The target is a gene transfer agent protein from Rhodobacterales.

Target sequence: MSASEEVQNLIQTTLRADAEVGSIVGDRIYDQAPPGTSRIYPDITFGPSDYAPENLQCLTSREETFQLDCWTRDHGRLASCRVLVDAVKDALHNADLSLSTNALVLIQVEQVRVFRDPDGLTGHGVIQVTASVEEAA

Starting nanobody, numbered sequentially along the chain: QVQLVESGGGLVQAEGSLRLSCLVSGDIIENSGTGWYRQAPGKQREFVARIGSLGSIYYADSVRGRFTISKDNSKKTLYLQMGSLQPEDTAVYYCRLRFRKVYWGQGTQVTVSS

Predicted starting complex, target first:
């Protein structure tokens, strides 16, 4: 399992286990959301992810970047999306977490944005998460 | 170690008011998720109110409109202003803080007599 896969799995299990996030989305945290007629809001999806080689001199270390998308429907109101985004940030930012194979050095929420989708009905929260990982030798 | 010290509980008559305080050790309250939970005898601990680290505020339906959560970062204190108290609000109230992990206070008893 790659470091990227291990970190994504950690994020998913952490959010599913968090009482405050779980009270909002339950287990609805997806790599790919179900099709529209099967989709239940609110939910969280994984968006684009990046791998950036920041320490080529340090062969055992790298930084992983993930986007999380929080989706709400509250008649176009954004307050419920801000509550969900805040709960997700609180569950992950500087959280004391562990990976099984690699060593998690740090996990941080770098940026949060909340806006309304073009349909005028869906709140969309974008959360950028960065994990610093030491790979096993 | 993070310490949470609650105060302000006590006995109050129905329709009365109380203000709970939670003093947070260290300089961490500003960047922490904060909240209040309560546990009545024979029941599970239940959510009352929270302020997320980004400032969002959320209340349980049973207290919305009667309780107000707030915090003062300079005094390192989380507050719960409780109004229109009813006997059903009788419980031990716990301060909860999320900073890297979850911390709980010792609890303060609130008793509402009819």
């Amino acid at each position: 399992m790659s470091a990227s896969e291990e970190v994504q799995n950690l994020i998913q299990t952490t959010l599913r286990a968090d009482a405050e996030v779980g009270s909002i989305v339950g287990d609805r945290i997806y790599d790919q959301a179900p099709p529209g007629t099967s989709r239940i809001y609110p939910d969280i999806t994984f968006g684009p992810s990046d791998y950036a080689p920041e320490n080529l001199q340090c062969l055992t270390s790298r930084e992983e970047t993930f986007q999380l998308d929080c989706w709400t429907r509250d008649h176009g109101r954004l307050a419920s999306c801000r509550v969900l985004v805040d709960a997700v940030k609180d569950a992950l930012h500087n959280a004391d977490l562990s990976l099984s194979t690699n060593a998690l050095v740090l996990i941080q929420v770098e940026q949060v944005r909340v806006f309304r989708d073009p349909d005028g009905l869906t709140g969309h929260g974008v959360i950028q998460v960065t994990a610093s990982v030491e790979e096993a030798a | 170690q993070v310490q949470l010290v609650e105060s302000g509980g006590g006995l109050v008559q129905a329709e009365g008011s109380l203000r709970l305080s939670c003093l947070v050790s260290g300089d961490i309250i500003e960047n922490s998720g904060t909240g209040w939970y309560r546990q009545a005898p024979g029941k599970q601990r239940e959510f009352v109110a929270r302020i997320g680290s980004l400032g969002s505020i959320y209340y349980a339906d049973s207290v919305r409109g009667r309780f107000t959560i707030s915090k003062d970062n300079s005094k390192k204190t989380l507050y719960l202003q409780m109004g229109s108290l009813q006997p059903e609000d009788t419980a031990v109230y716990y301060c909860r803080l999320r900073f890297r992990k979850v911390y709980w206070g010792q609890g303060t008893q609130v008793t509402v007599s009819s």

Every structure here, and every gain, loss or tie, is computed rather than measured.

## Design 1: Gly52Trp/Tyr58Arg/Arg98Gly

Should we expect Gly52Trp/Tyr58Arg/Arg98Gly to leave the nanobody's binding intact, or change it?

Prediction: Change it, much for the worse. No reliable complex emerges. In the starting design, our first parent, CDR2's Gly52 grazes target Asp86 and Asp90, Tyr58 rests on target Val83, and CDR3's Arg98 forms a salt bridge with target Asp18. Crowding from tryptophan, a misplaced charge or the lost bridge could each be responsible.

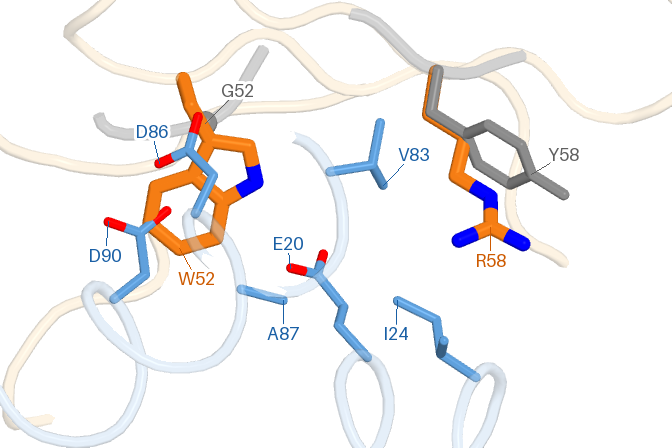
Gly52Trp and Tyr58Arg laid onto the parent's pose near target Val83, Asp86 and Asp90, with old side chains gray, new ones orange and target residues blue. Here and below, any dashes link polar atoms that lie close in one sampled model; the discussion ignores those that don't recur across predictions.

## Design 2: Gly33Ala/Ser56Thr/Tyr58Leu

Does Gly33Ala/Ser56Thr/Tyr58Leu strengthen or weaken the complex?

Prediction: Strengthens it, and this becomes the parent. In CDR1, Ala33 sits against target Asp90, which glycine only brushed. Thr56 keeps serine's hydrogen bonds to target Asp86 and adds contact with target Arg82. Leu58 reaches beyond Val83 to the target's Glu20 and Ile24.

Elsewhere, binder Phe47 meets target Glu20 and binder Arg50 gains a salt bridge to target Asp90, while binder Arg100 loses a backbone hydrogen bond to target Asp96. A snugger fit probably helps, though no single mutation can take the credit.

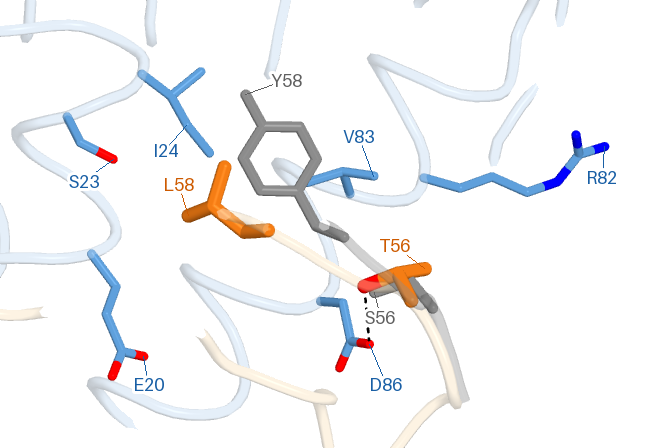
Ser56Thr and Tyr58Leu with target Glu20, Ile24, Arg82, Val83 and Asp86.

## Design 3: Arg50Leu/Thr56His/Arg98Asn

Statement: Arg50Leu/Thr56His/Arg98Asn would impair recognition of the target. True?

Prediction: True, severely, with no dependable pose left. The parent's Arg50, in CDR2, bridges target Glu20 and Asp90, Thr56 hydrogen-bonds to target Asp86, and Arg98 to the backbone of target Asp90. Removing two positive charges from such an acidic interface is a plausible cause.

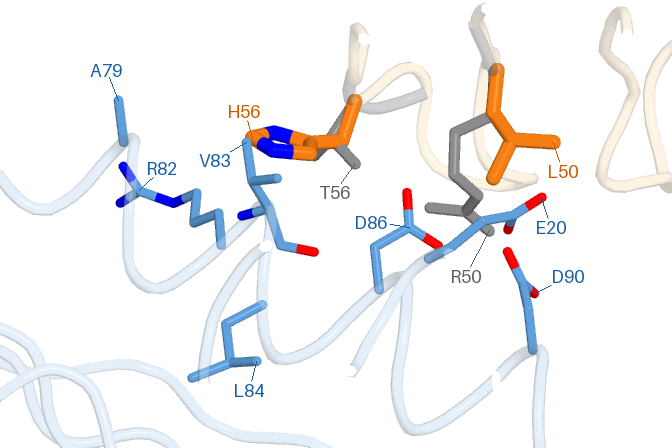
Thr56His and Arg50Leu laid onto the parent's pose near target Glu20, Arg82, Asp86 and Asp90.

## Design 4: Arg50Leu

Would you expect Arg50Leu alone to destabilise the complex?

Prediction: Yes, it is likely greatly destabilised. This mutation is enough to leave the pose uncertain. Leucine is shorter than arginine and cannot pair with the target's Glu20 or Asp90, which suggests that those salt bridges anchor the interface.

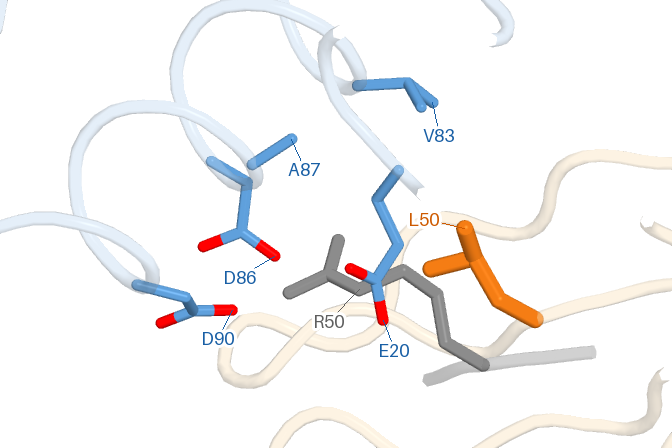
Arg50Leu with target Glu20, Ala87 and Asp90.

## Design 5: Thr56Arg

With Thr56Arg, does the binder become less sticky toward the target?

Prediction: Yes, far less sticky. Arg56 still lies against the target's Arg82, Val83 and Asp86 and keeps the backbone hydrogen bond to Asp86. But threonine's side-chain bond is gone, and a positive charge now sits near target Arg82. Repulsion probably contributes: even an acidic surface has spots that don't suit arginine.

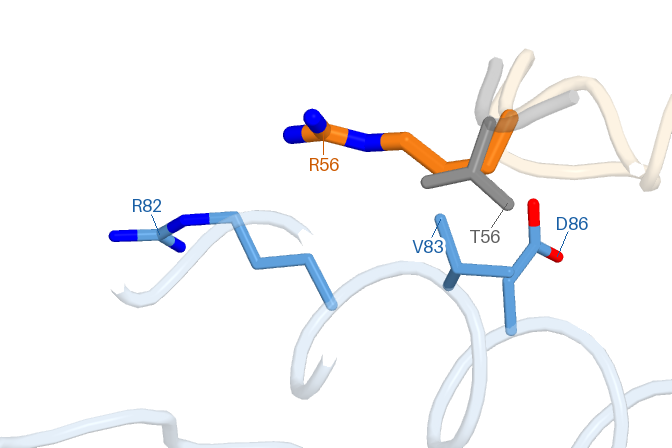
Thr56Arg with target Arg82, Val83 and Asp86.

## Design 6: Glu30Ser/Arg100Gly

We need a binder at least as good as the parent. Does Glu30Ser/Arg100Gly clear that bar?

Prediction: Yes, it surpasses it and becomes the parent. The contacts offer little explanation. CDR1 position 30 makes no lasting contact with either side chain. In CDR3, Arg100 only skims target Asn94, and Gly100 is similarly light on target His93, Asn94 and Ala95. Shedding a negative charge or loosening the loop might help.

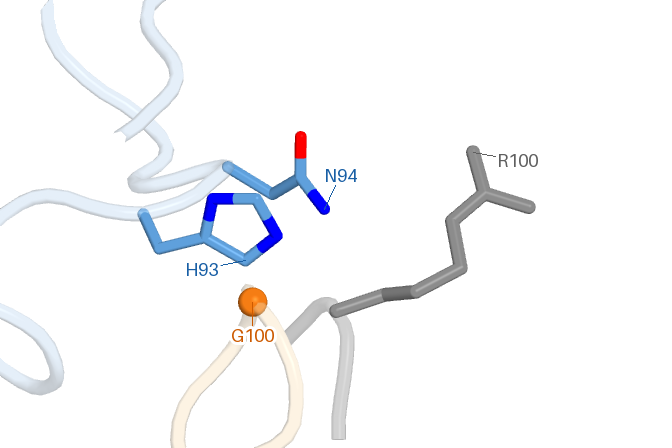
Arg100Gly with target His93 and Asn94.

## Design 7: Leu54Phe/Arg98Glu

Should we expect Leu54Phe/Arg98Glu to preserve binding, or change it?

Prediction: Change it, sharply for the worse. The binder has no trustworthy placement. In the parent, CDR2's Leu54 leans on target Asp86 and Lys89, while Arg98 pairs with target Asp18 and touches target Asp90 and Ala91. Reversing the charge beside two aspartates is the obvious suspect, but phenylalanine's bulk may also matter.

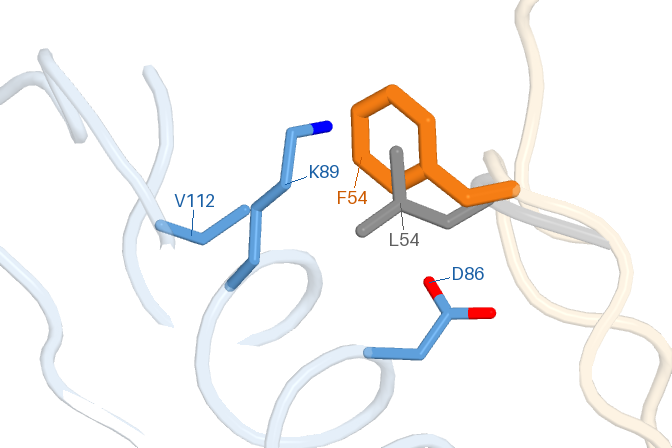
Leu54Phe laid onto the parent's pose near target Asp86, Lys89 and Val112.

## Design 8: Arg50Tyr/Thr56Met

Does Arg50Tyr/Thr56Met tighten or loosen the complex?

Prediction: Loosens it. Tyr50 still touches target Glu20 and Ala87 and hydrogen-bonds to target Asp90, but both salt bridges disappear. Met56 keeps threonine's packing and backbone bond, losing the side-chain bond to target Asp86. Filling the space seems a poor substitute for matching its polar groups.

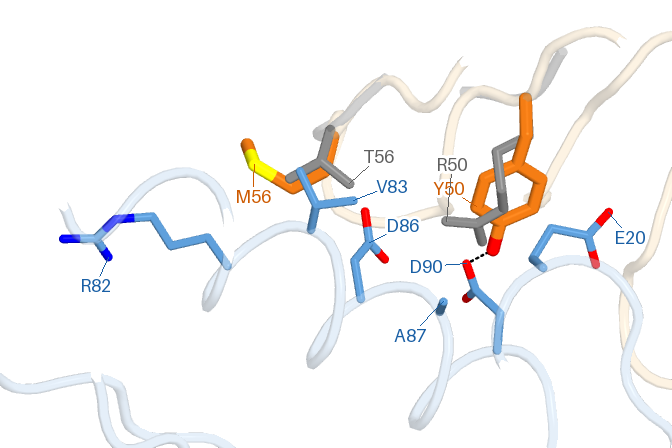
Arg50Tyr and Thr56Met with target Glu20, Arg82, Asp86 and Asp90.

## Design 9: Ala33Val/Gly52Arg

Statement: Ala33Val/Gly52Arg would impair target recognition. True?

Prediction: True, and badly. No convincing bound arrangement appears. The parent's Ala33 and Gly52 both lie by target Asp90, and both grow here. Arginine might seem a good partner for aspartate, but there may be no room for it, or for valine's branch.

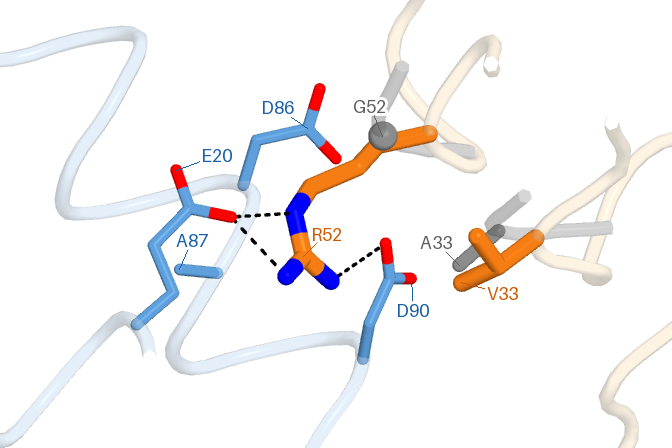
Gly52Arg and Ala33Val with target Glu20, Asp86, Ala87 and Asp90.

## Design 10: Gly55Tyr/Leu58Trp/Lys101Arg

Would you expect Gly55Tyr/Leu58Trp/Lys101Arg to destabilise the complex?

Prediction: Yes, it is likely destabilised. In CDR2, Tyr55 merely keeps glycine's backbone bond to target Asp86. Trp58 retains target Val83 but loses leucine's contacts with target Glu20 and Ile24. In CDR3, Arg101 forms a salt bridge with target Asp96, which lysine hardly reached. Any benefit from that bridge appears outweighed by the CDR2 changes.

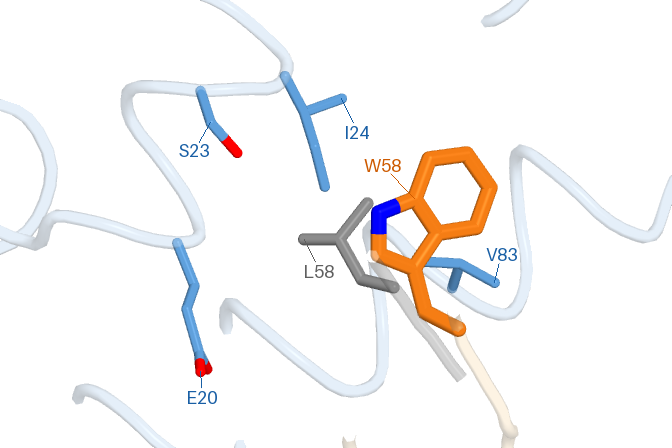
Leu58Trp with target Glu20, Ser23, Ile24 and Val83.

## Design 11: Arg50Tyr/Thr56Val/Gly100Tyr

With Arg50Tyr/Thr56Val/Gly100Tyr, does the binder lose stickiness?

Prediction: Yes, a great deal, and its pose becomes unreliable. Tyr50 again lacks the charge to pair with target Glu20 and Asp90. Val56 has threonine's shape without the hydroxyl for target Asp86, and Tyr100 adds bulk near target His93 and Asn94. Design 8 holds a pose with Tyr50, so the other mutations probably contribute.

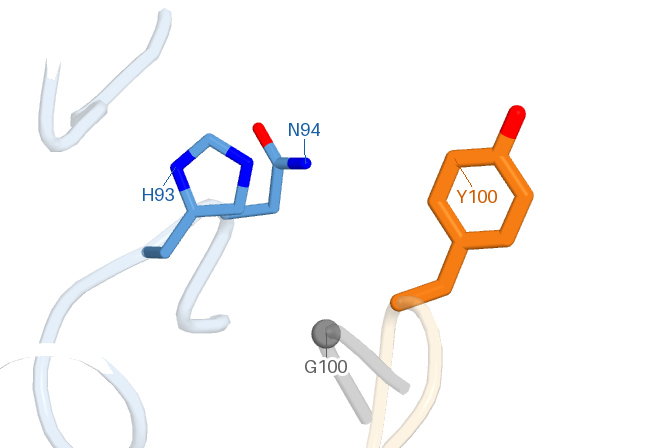
Gly100Tyr laid onto the parent's pose near target His93 and Asn94.

## Design 12: Arg50Lys/Ser53Leu/Arg98His

We want to at least match the parent. Does Arg50Lys/Ser53Leu/Arg98His manage it?

Prediction: No, it falls far short, without a credible complex. In the parent's CDR2, Ser53 hydrogen-bonds to target Asp86 and Asp90 through its backbone, and to target Lys89 and Asp90 through a hydroxyl that leucine lacks. His98 is mostly neutral, a poor match for target Asp18. Lys50 keeps its charge, but this combination cannot tell us whether lysine alone would do.

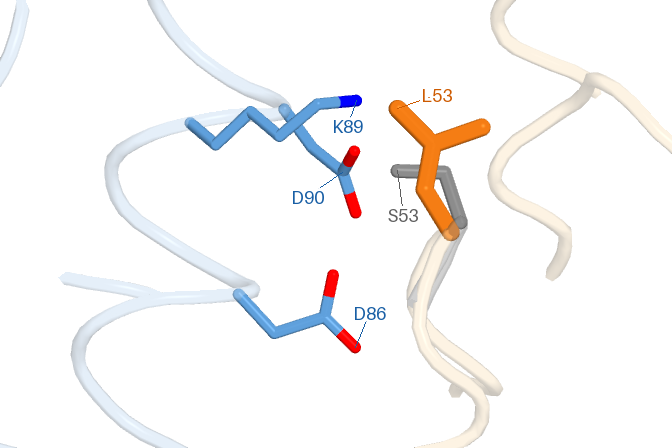
Ser53Leu laid onto the parent's pose near target Asp86, Lys89 and Asp90.

## Design 13: Arg50Met/Gly52His/Thr56His

Should we expect binding to stay intact with Arg50Met/Gly52His/Thr56His, or to change?

Prediction: To change, much for the worse. The binder's position is left unresolved. Methionine cannot form Arg50's salt bridges to target Glu20 and Asp90, and the histidines replace two small residues beside target Asp86. Lost charge and crowding may both be involved.

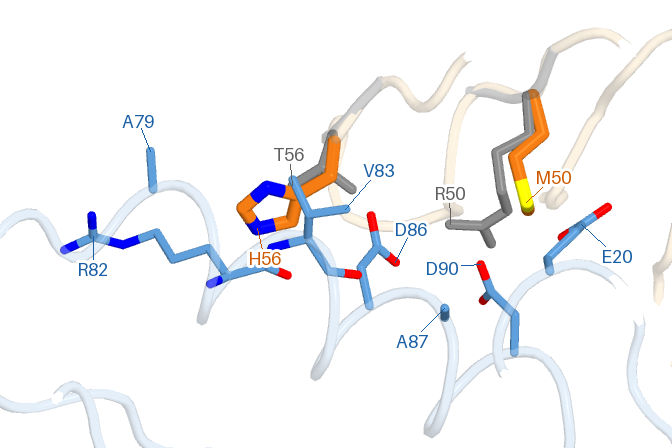
Arg50Met and Thr56His laid onto the parent's pose near target Glu20, Arg82, Asp86 and Asp90.

## Design 14: Gly52Asp

Does Gly52Asp strengthen or weaken the complex?

Prediction: Weakens it greatly, leaving no well-defined pose. Aspartate puts a negative charge where glycine just skirts target Asp86 and Asp90. Repulsion is plausible, but designs with tryptophan, arginine or histidine here fare as poorly. Those carry other mutations too, yet lack of space would fit them all.

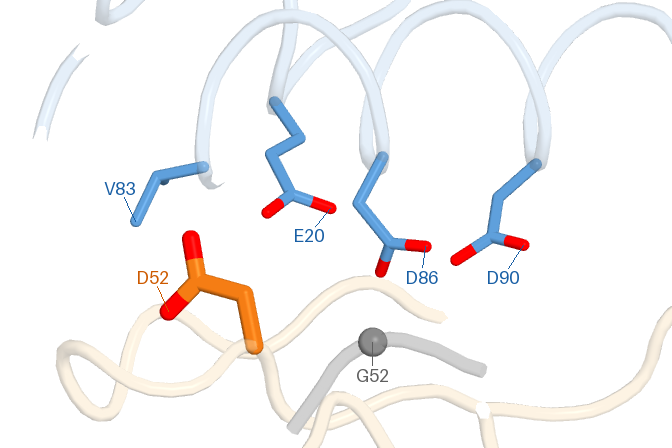
Gly52Asp with target Glu20, Val83, Asp86 and Asp90.

## Design 15: Phe99Asn

Statement: Phe99Asn would impair recognition of the target. True?

Prediction: Not true; recognition improves, and this becomes the parent. Neither side chain at this CDR3 position makes sustained contact with the target. However, the binder's neighbouring Arg98 gains a salt bridge to target Glu20, so the benefit may be indirect, through a shift in the loop.

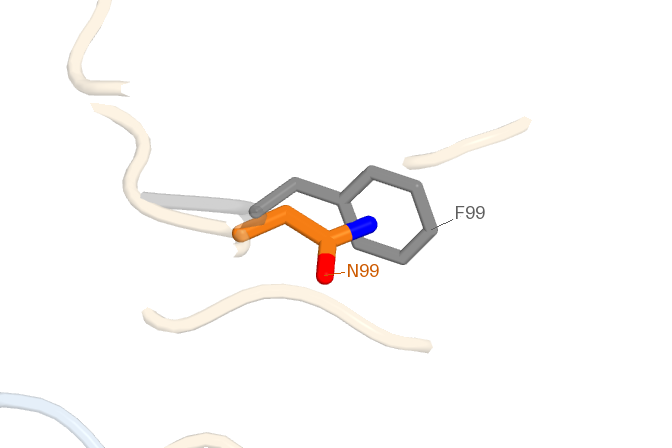
Phe99Asn, with no target residue near enough to draw.

## Design 16: Thr56Asn

Would you expect Thr56Asn to destabilise the complex?

Prediction: No, stability likely stays about the same, and the parent keeps Thr56. Asn56 reproduces threonine's contacts with the target's Arg82 and Val83, along with its backbone and side-chain hydrogen bonds to Asp86. A compact, neutral hydrogen-bond donor seems to be what counts.

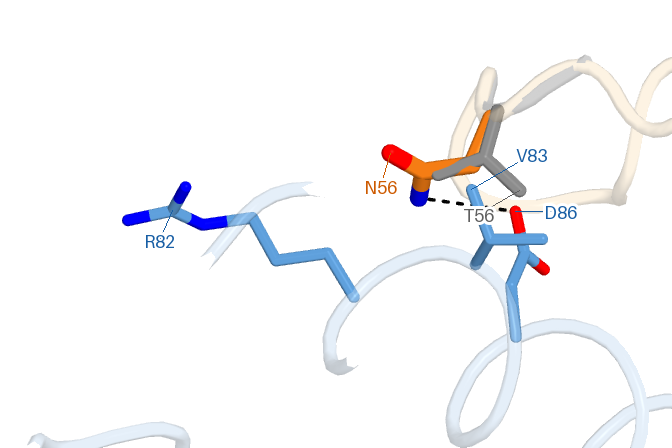
Thr56Asn with target Arg82, Val83 and Asp86.

## What this target wants

Design 15 is the best overall, predicted to be far better than the start and with a confidently modelled interface. It carries Glu30Ser/Gly33Ala/Ser56Thr/Tyr58Leu/Phe99Asn/Arg100Gly.

Final sequence: QVQLVESGGGLVQAEGSLRLSCLVSGDIISNSATGWYRQAPGKQREFVARIGSLGTILYADSVRGRFTISKDNSKKTLYLQMGSLQPEDTAVYYCRLRNGKVYWGQGTQVTVSS

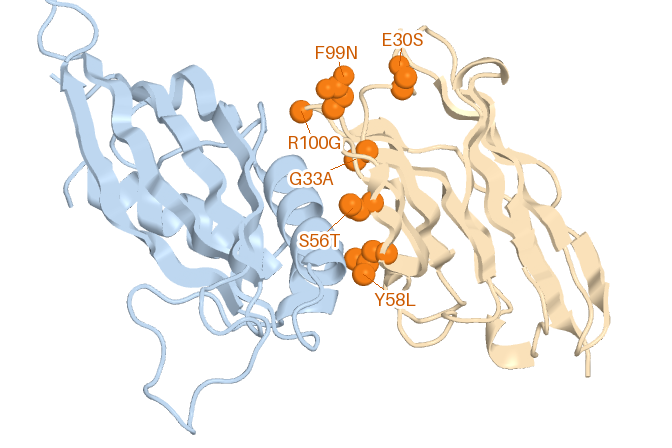
The final complex, with the target pale blue, the binder pale orange and the mutated side chains as orange spheres.

The predictions favor positive charge placed precisely on a largely helical, acidic patch. Binder Arg50 bridges target Glu20 and Asp90, and binder Arg98 bridges target Asp18 and Glu20. The binder's Arg96, Tyr37 and Phe47 also gather around target Glu20, though their roles are untested.

Along the target helix bearing Asp86 and Asp90, the predictions favor a compact binder surface: Ala33, Gly52, a hydroxyl at Ser53, and threonine or asparagine at 56. The backbone of binder residues 53 to 56 holds target Asp86, while Leu58 covers target Ile24 and Val83 more fully than the aromatics tried. In CDR3, the predictions prefer asparagine to phenylalanine at 99.

The clearest things to avoid are leucine at binder position 50, aspartate at 52 and arginine at 56, each predicted to be very costly alone. Replacing Arg98 or adding bulk at 33 or 52 to 55 also looks risky, though that evidence comes mostly from combined mutations.